The target is Ser-tRNA(Ala) deacylase AlaX from Actinomycetes.

Target sequence: MVQHNVYLDDTYLTELDTEIVASDGLTWAAVRDNIFHPQGGGQPADRAWLGDQEVHPVKDHAGGLVVVEGAFAVGRPVRARVDRDLRLLHAALHTAGHLVEAAGRAQGWTMAAGNHFPGQARVEFDFVETAGARSLQEFVDRAIADDLKVAAELSDDGHRIVRLGDLHAAPCGGTHVGSLGDLASVRVTAVKARKGRTRVSYTATHAPSGTA

Starting minibinder sequence: QRTFAEAFKLIIKYHRDLQKAYENGKLNEDWDEEDLFIFTGISYEEYQQLFKEFNAFLRRQLKEQAAAAQ

The predicted pose of the binder on its target:
Amino acid sequence: MVQHNVYLDDTYLTELDTEIVASDGLTWAAVRDNIFHPQGGGQPADRAWLGDQEVHPVKDHAGGLVVVEGAFAVGRPVRARVDRDLRLLHAALHTAGHLVEAAGRAQGWTMAAGNHFPGQARVEFDFVETAGARSLQEFVDRAIADDLKVAAELSDDGHRIVRLGDLHAAPCGGTHVGSLGDLASVRVTAVKARKGRTRVSYTATHAPSGTA
Amino acid sequence: QRTFAEAFKLIIKYHRDLQKAYENGKLNEDWDEEDLFIFTGISYEEYQQLFKEFNAFLRRQLKEQAAAAQ
């Protein structure tokens, strides 16, 4: 049985018809065409539904399957949906995190960790003795003004790589905006030393759609 | 020993409590993931154990389902 993680292919597809392809009929289920992003890679889980039932996606990292809780029989057709506003916010924060990483790397900093949760987004680097927000912000603003394309591709060994134009490439299993111009704002809010690392805090939002 | 359903429920609770804490701005800037016990009632070590149990159960069930389909 193979699940297709549609959220990796199309950030903006937030609703589709699919079917249950694995379950115990009682406590957990997996859909064939999975739009649900589970918590992972510094990105929170989607707010998700199967029909009218709210569900929470969790990834089994050993088996590679994303499952939800609930009593859903195998073969049952279902309408899957995620909260679009939250999906766009998470994608914007994740892409912005990669952009902040690129800004630090451009100054010779080494990436250590990222957290792209709304309200607490940050990128951590190995300690940098003289670090300031202004040069990071200038780099970020320039990349957004250049509207670099954001693309995902599969490397020869099967790892998903996310690129910001020619500026940045990194392994990533999350959702992203289509181009950097889709980021309405990205602000570096703090640069602080913390536990032997340099922590860069930031905020980000997705640009409004033509209908919002 | 807890059941799979109990472990899954606790993982979901941990994730949801975490997301609420972040979104409501209740976490101070200096927190780390190990500090999140205050908001979830589940230590990071307990969360790791819950995830190990969850993964082991699903791995076994998927093997059994694959074997039955042959």

Nothing here is measured in a laboratory: every structure and outcome is a computed prediction.

## Step 1: I12S

I12S weakens predicted affinity relative to the starting design, which remains the template, or best design so far. In the binder's first helix, Ile12 rests against target His56 and Glu69. Serine reaches only His56, and binder Arg16 loses its salt bridge to Glu69. The small polar side chain probably covers this patch too poorly.

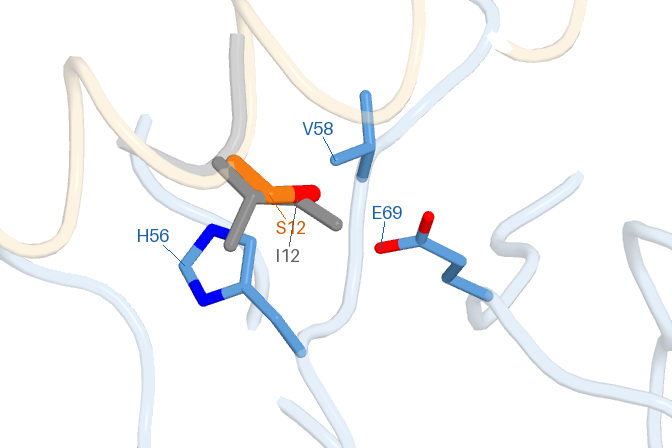
I12S beside target His56, Val58 and Glu69, with the old side chain gray, the new one orange and target residues blue. In every panel, a dashed line is a polar contact in that particular model; the text follows the consensus of the predictions, so the two can differ.

## Step 2: Y22I and D30E

With Y22I and D30E, the modelled interaction is severely undermined, and both are discarded. In helix 1, isoleucine keeps Tyr22's contact with target Phe117 but loses those with Asn115 and Gln120. In the binder's loop, Glu30 trades Asp30's salt bridge to target Arg194 for one to Arg197 and approaches the like-charged Glu124. The binder shifts, and neither replacement can be blamed alone.

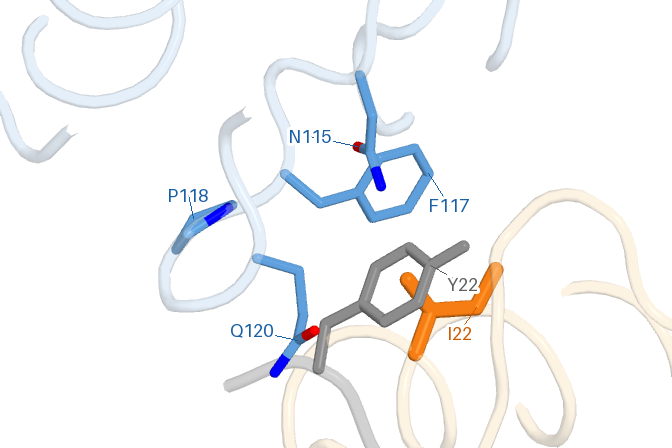
Y22I beside target Asn115, Phe117, Pro118 and Gln120.

## Step 3: L27F

Under L27F, the interface is predicted to become neither stronger nor weaker, so the template stands. Either side chain at this loop position lies against target Gln120. Binder Arg16 again loses its salt bridge, suggesting that this loss alone does not explain step 1.

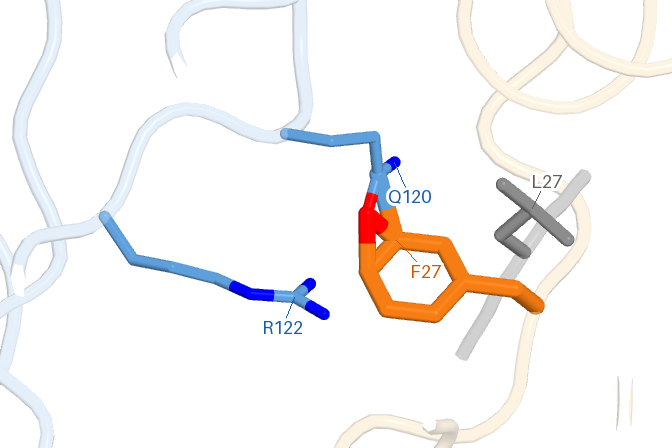
L27F near target Gln120 and Arg122.

## Step 4: F8L and E29R

Should F8L and E29R be made, recognition is expected to deteriorate sharply, so neither is kept. Phe8 in helix 1 contacts target Trp28, Val58, Val67, Val68 and Glu69, whereas the smaller leucine misses Val67 and Val68. Charge reversal at loop position 29 removes a salt bridge to target Lys192, and a backbone hydrogen bond to Arg199 also disappears. Either replacement could account for the decline.

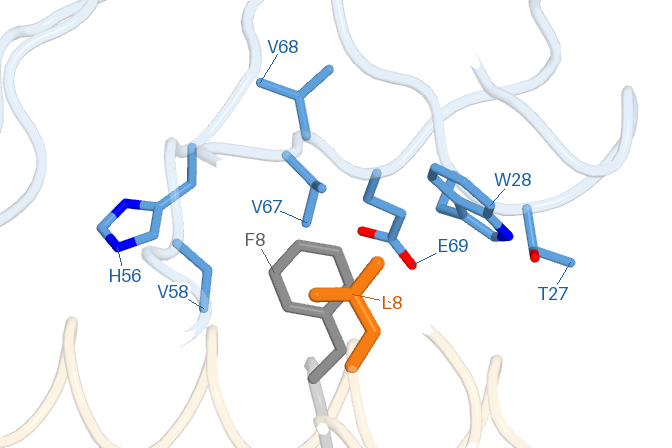
F8L among target Trp28, Val58, Val67, Val68 and Glu69.

## Step 5: L18E and Q65V

The variant with L18E and Q65V shows no predicted gain or loss and is set aside. In helix 1, Glu18 retains leucine's contact with target Phe117 and adds a hydrogen bond to Gln39. In helix 3, Val65 cannot form glutamine's hydrogen bond to the backbone of target Ser23. The effects may be small or may cancel.

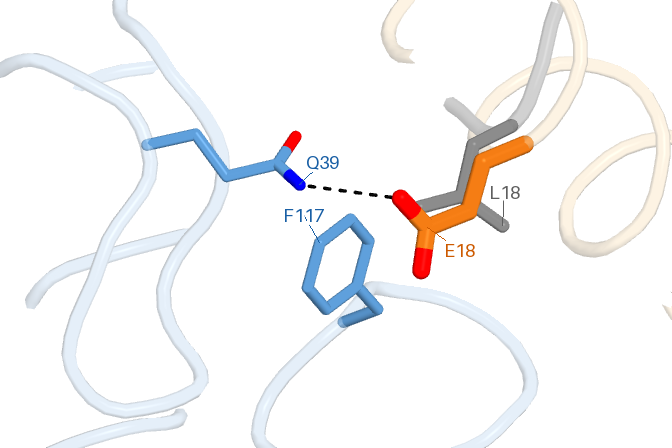
L18E beside target Gln39 and Phe117.

## Step 6: Q65N

Q65N leaves predicted affinity essentially as it is and is not adopted. The shorter asparagine loses the hydrogen bond to target Ser23 and finds no stable partner, so that bond appears dispensable.

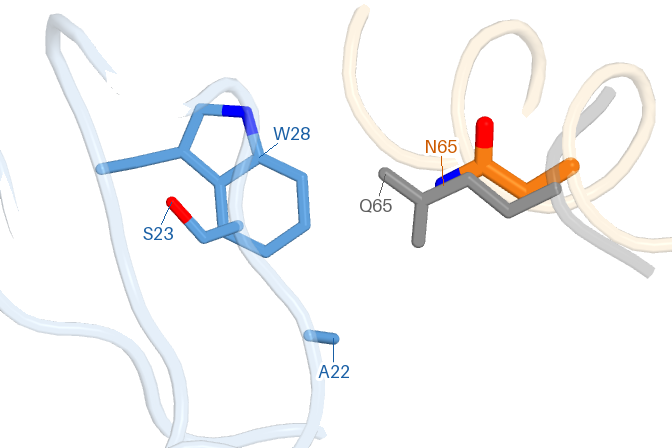
Q65N near target Ala22, Ser23 and Trp28.

## Step 7: W31T

Due to W31T, the modelled interaction is reinforced, and this variant becomes the template. Loop residue Trp31 lies against target Gln120 and Arg122; threonine gives up that packing but hydrogen-bonds to both through its backbone. Binder Asp32 and Glu34 gain salt bridges to target Arg122 and Lys195, respectively. Removing the bulky ring plausibly lets this acidic stretch settle against the basic surface.

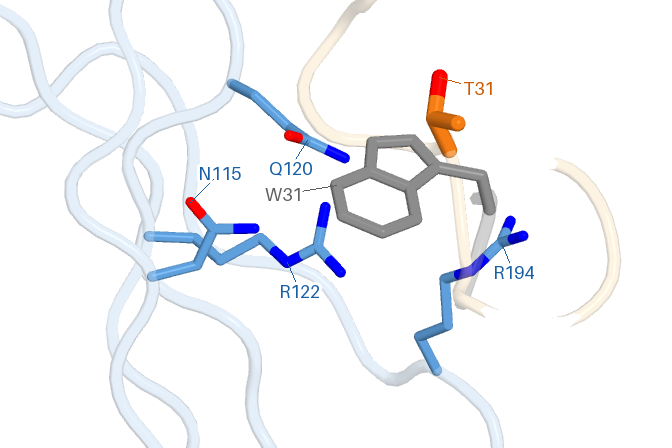
W31T among target Asn115, Gln120, Arg122 and Arg194.

## Step 8: N28K

Under N28K, the computed interface is about as strong as the new template's, and lysine is not retained. Loop residue Asn28 only grazes the target, while Lys28 hydrogen-bonds to target Gln120. That bond uses the binder's backbone, so the added charge appears to contribute little.

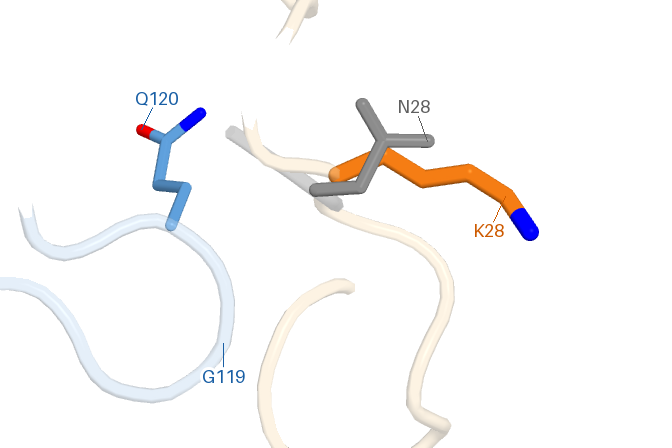
N28K beside target Gly119 and Gln120.

## Step 9: N55D

Should N55D be made, recognition is predicted to continue unaltered, and the template keeps Asn55. This helix 3 residue touches target Asp60. Aspartate adds a hydrogen bond to the backbone of target His61, but repulsion from Asp60 may offset it.

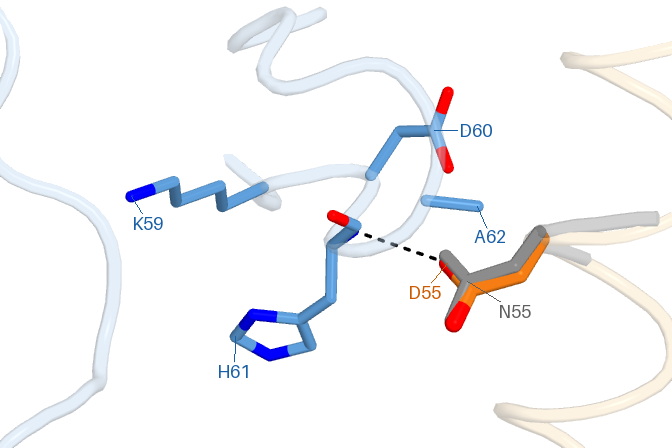
N55D near target Lys59, Asp60, His61 and Ala62.

## Step 10: Q65M

The Q65M variant brings neither gain nor loss in predicted binding and is passed over. Methionine exchanges the hydrogen bond to target Ser23 for packing against Asp24 and Trp28. Together with the valine and asparagine results, this suggests a tolerant position.

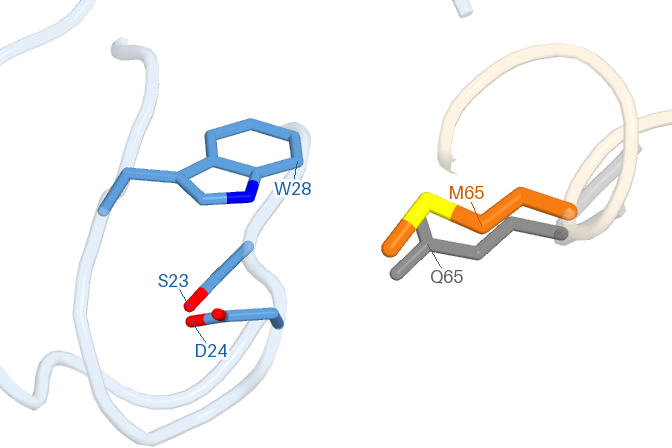
Q65M beside target Ser23, Asp24 and Trp28.

## Step 11: D32F and L58I

D32F with L58I weakens predicted affinity, and the pair is rejected. Loop residue Asp32 forms salt bridges with target Arg122, Arg194, Lys195 and Arg199, which uncharged phenylalanine cannot maintain. In helix 3, Ile58 keeps leucine's contact with target Trp28 but loses Asp60 and Val67. Lost charge pairing and reduced packing may both contribute.

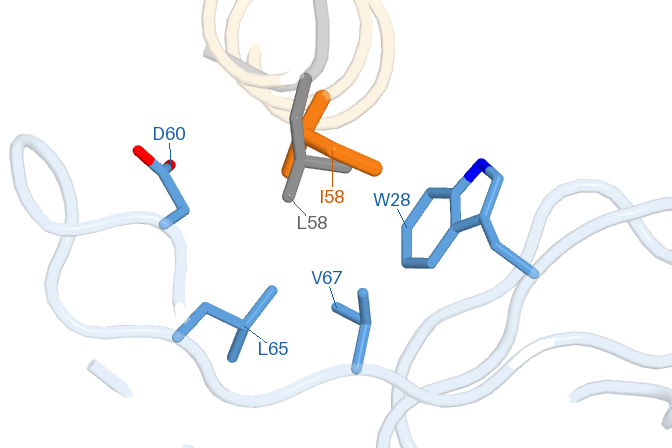
L58I among target Trp28, Asp60, Leu65 and Val67.

## Step 12: F4M and L27S

With F4M and L27S, the modelled interaction is greatly undermined, so the template is unchanged. In helix 1, Phe4 leans on target Trp28, whereas methionine makes no lasting contact. In the loop, Ser27 still touches target Gln120, though binder Glu29 loses its backbone hydrogen bond to target Arg122. Either site may need hydrophobic bulk of a suitable shape, but the effects are not separated.

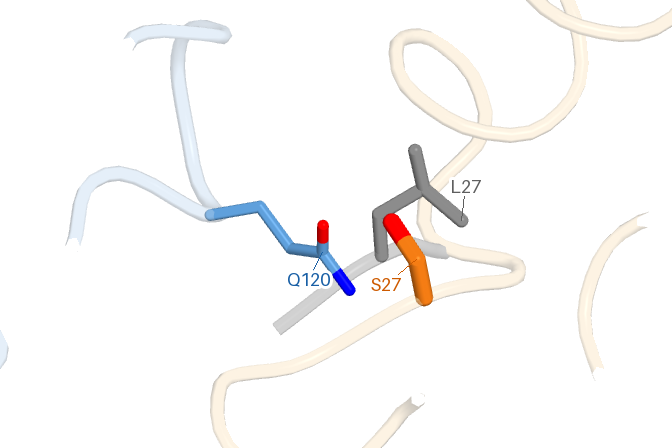
L27S beside target Gln120.

## Step 13: H15E and Y22S

Under H15E and Y22S, the interface is predicted to become stronger, and both helix 1 replacements enter the template. Glu15 preserves histidine's contacts with target Gln39 and His56, including the hydrogen bond to His56, which a carboxylate may suit better. Ser22 gives up tyrosine's contacts with target Pro44, His90 and Phe117 and hydrogen-bonds to the backbone of Pro118. Binder Ala5, Arg16 and Leu18 gain packing, suggesting a better seated helix, although neither replacement can be credited alone.

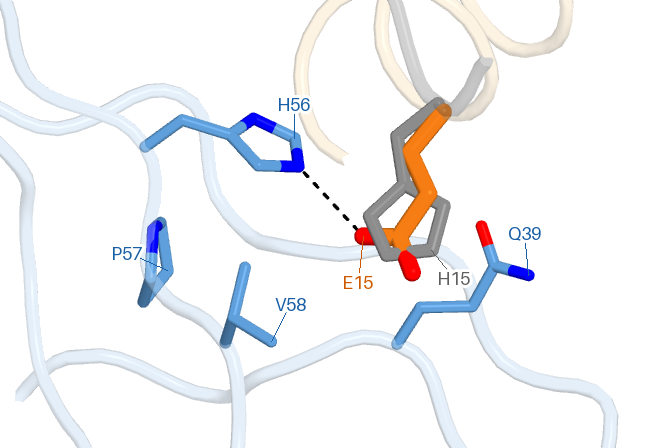
H15E among target Gln39, His56, Pro57 and Val58.

## Step 14: F4L

Should F4L be made, recognition is expected to stay much the same, so Phe4 remains. Leucine preserves the contact with target Trp28 and also reaches Thr27. An aromatic ring therefore seems unnecessary here, provided the packing persists.

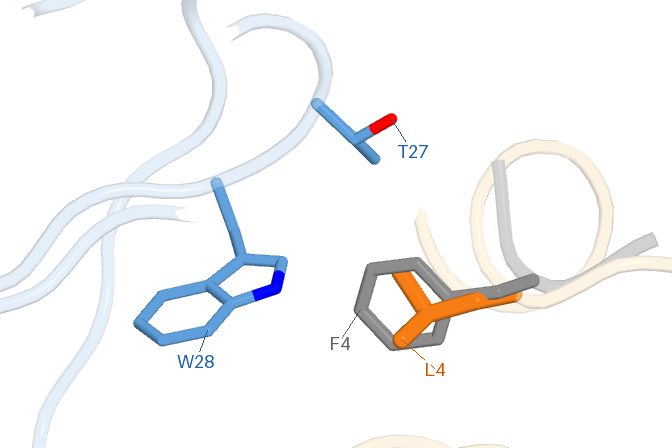
F4L beside target Thr27 and Trp28.

## Step 15: L27M and F51L

The variant with L27M and F51L is predicted to bind about as well as the template and is not carried forward. Met27 maintains the loop's contact with target Gln120. In helix 3, Leu51 loses phenylalanine's packing against target Val58 and His61. A new hydrogen bond from binder Tyr47 to target Gln39 may compensate, but the contacts do not settle this.

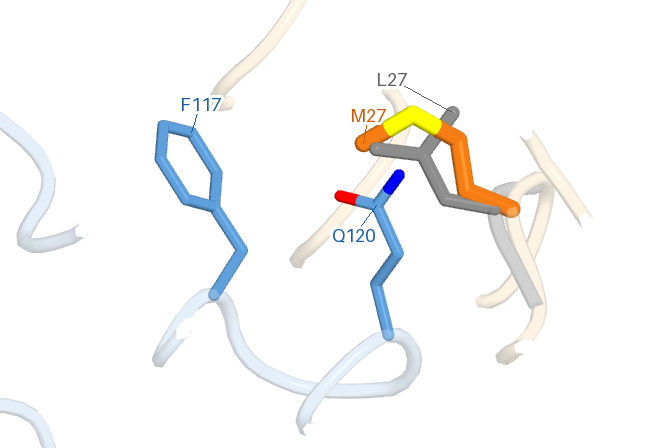
L27M near target Phe117 and Gln120.

## What the predictions favor

The best design carries H15E, Y22S and W31T. Its interface is modelled with confidence, and it is predicted to bind better than the starting design.

Final sequence: QRTFAEAFKLIIKYERDLQKASENGKLNEDTDEEDLFIFTGISYEEYQQLFKEFNAFLRRQLKEQAAAAQ

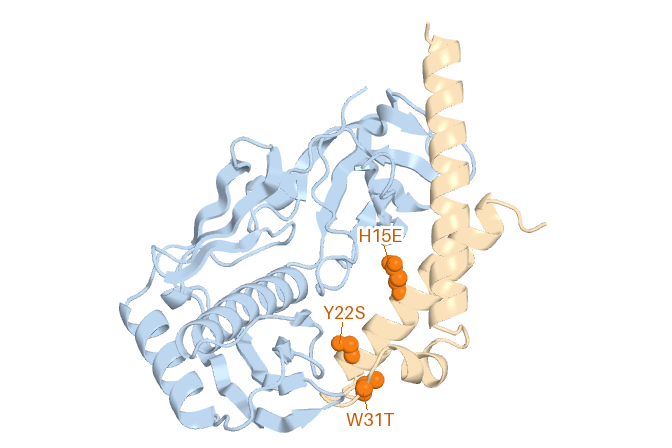
The final complex, with the target pale blue, the binder pale orange and the side chains changed by H15E, Y22S and W31T as orange spheres.

The predictions favor hydrophobic side chains at binder positions 4, 8, 12 and 58, covering the target surface around Trp28, His56, Val58 and Val67. They also favor acidic residues at binder positions 29, 30, 32 and 34, facing target Arg122, Lys192, Arg194, Lys195 and Arg199, with threonine rather than tryptophan at binder position 31. Glu15 and Ser22 are favored as a pair, offering hydrogen bonds to target His56 and Pro118. Binder position 27 accepts several large nonpolar residues, while positions 28, 55 and 65 tolerate the replacements tried.

The changes to avoid are those that thin the packing of binder positions 4, 8, 12 and 58, or that remove, reverse or displace the loop's negative charges. Apart from I12S, these cautions rest on paired replacements, so each position's share remains uncertain.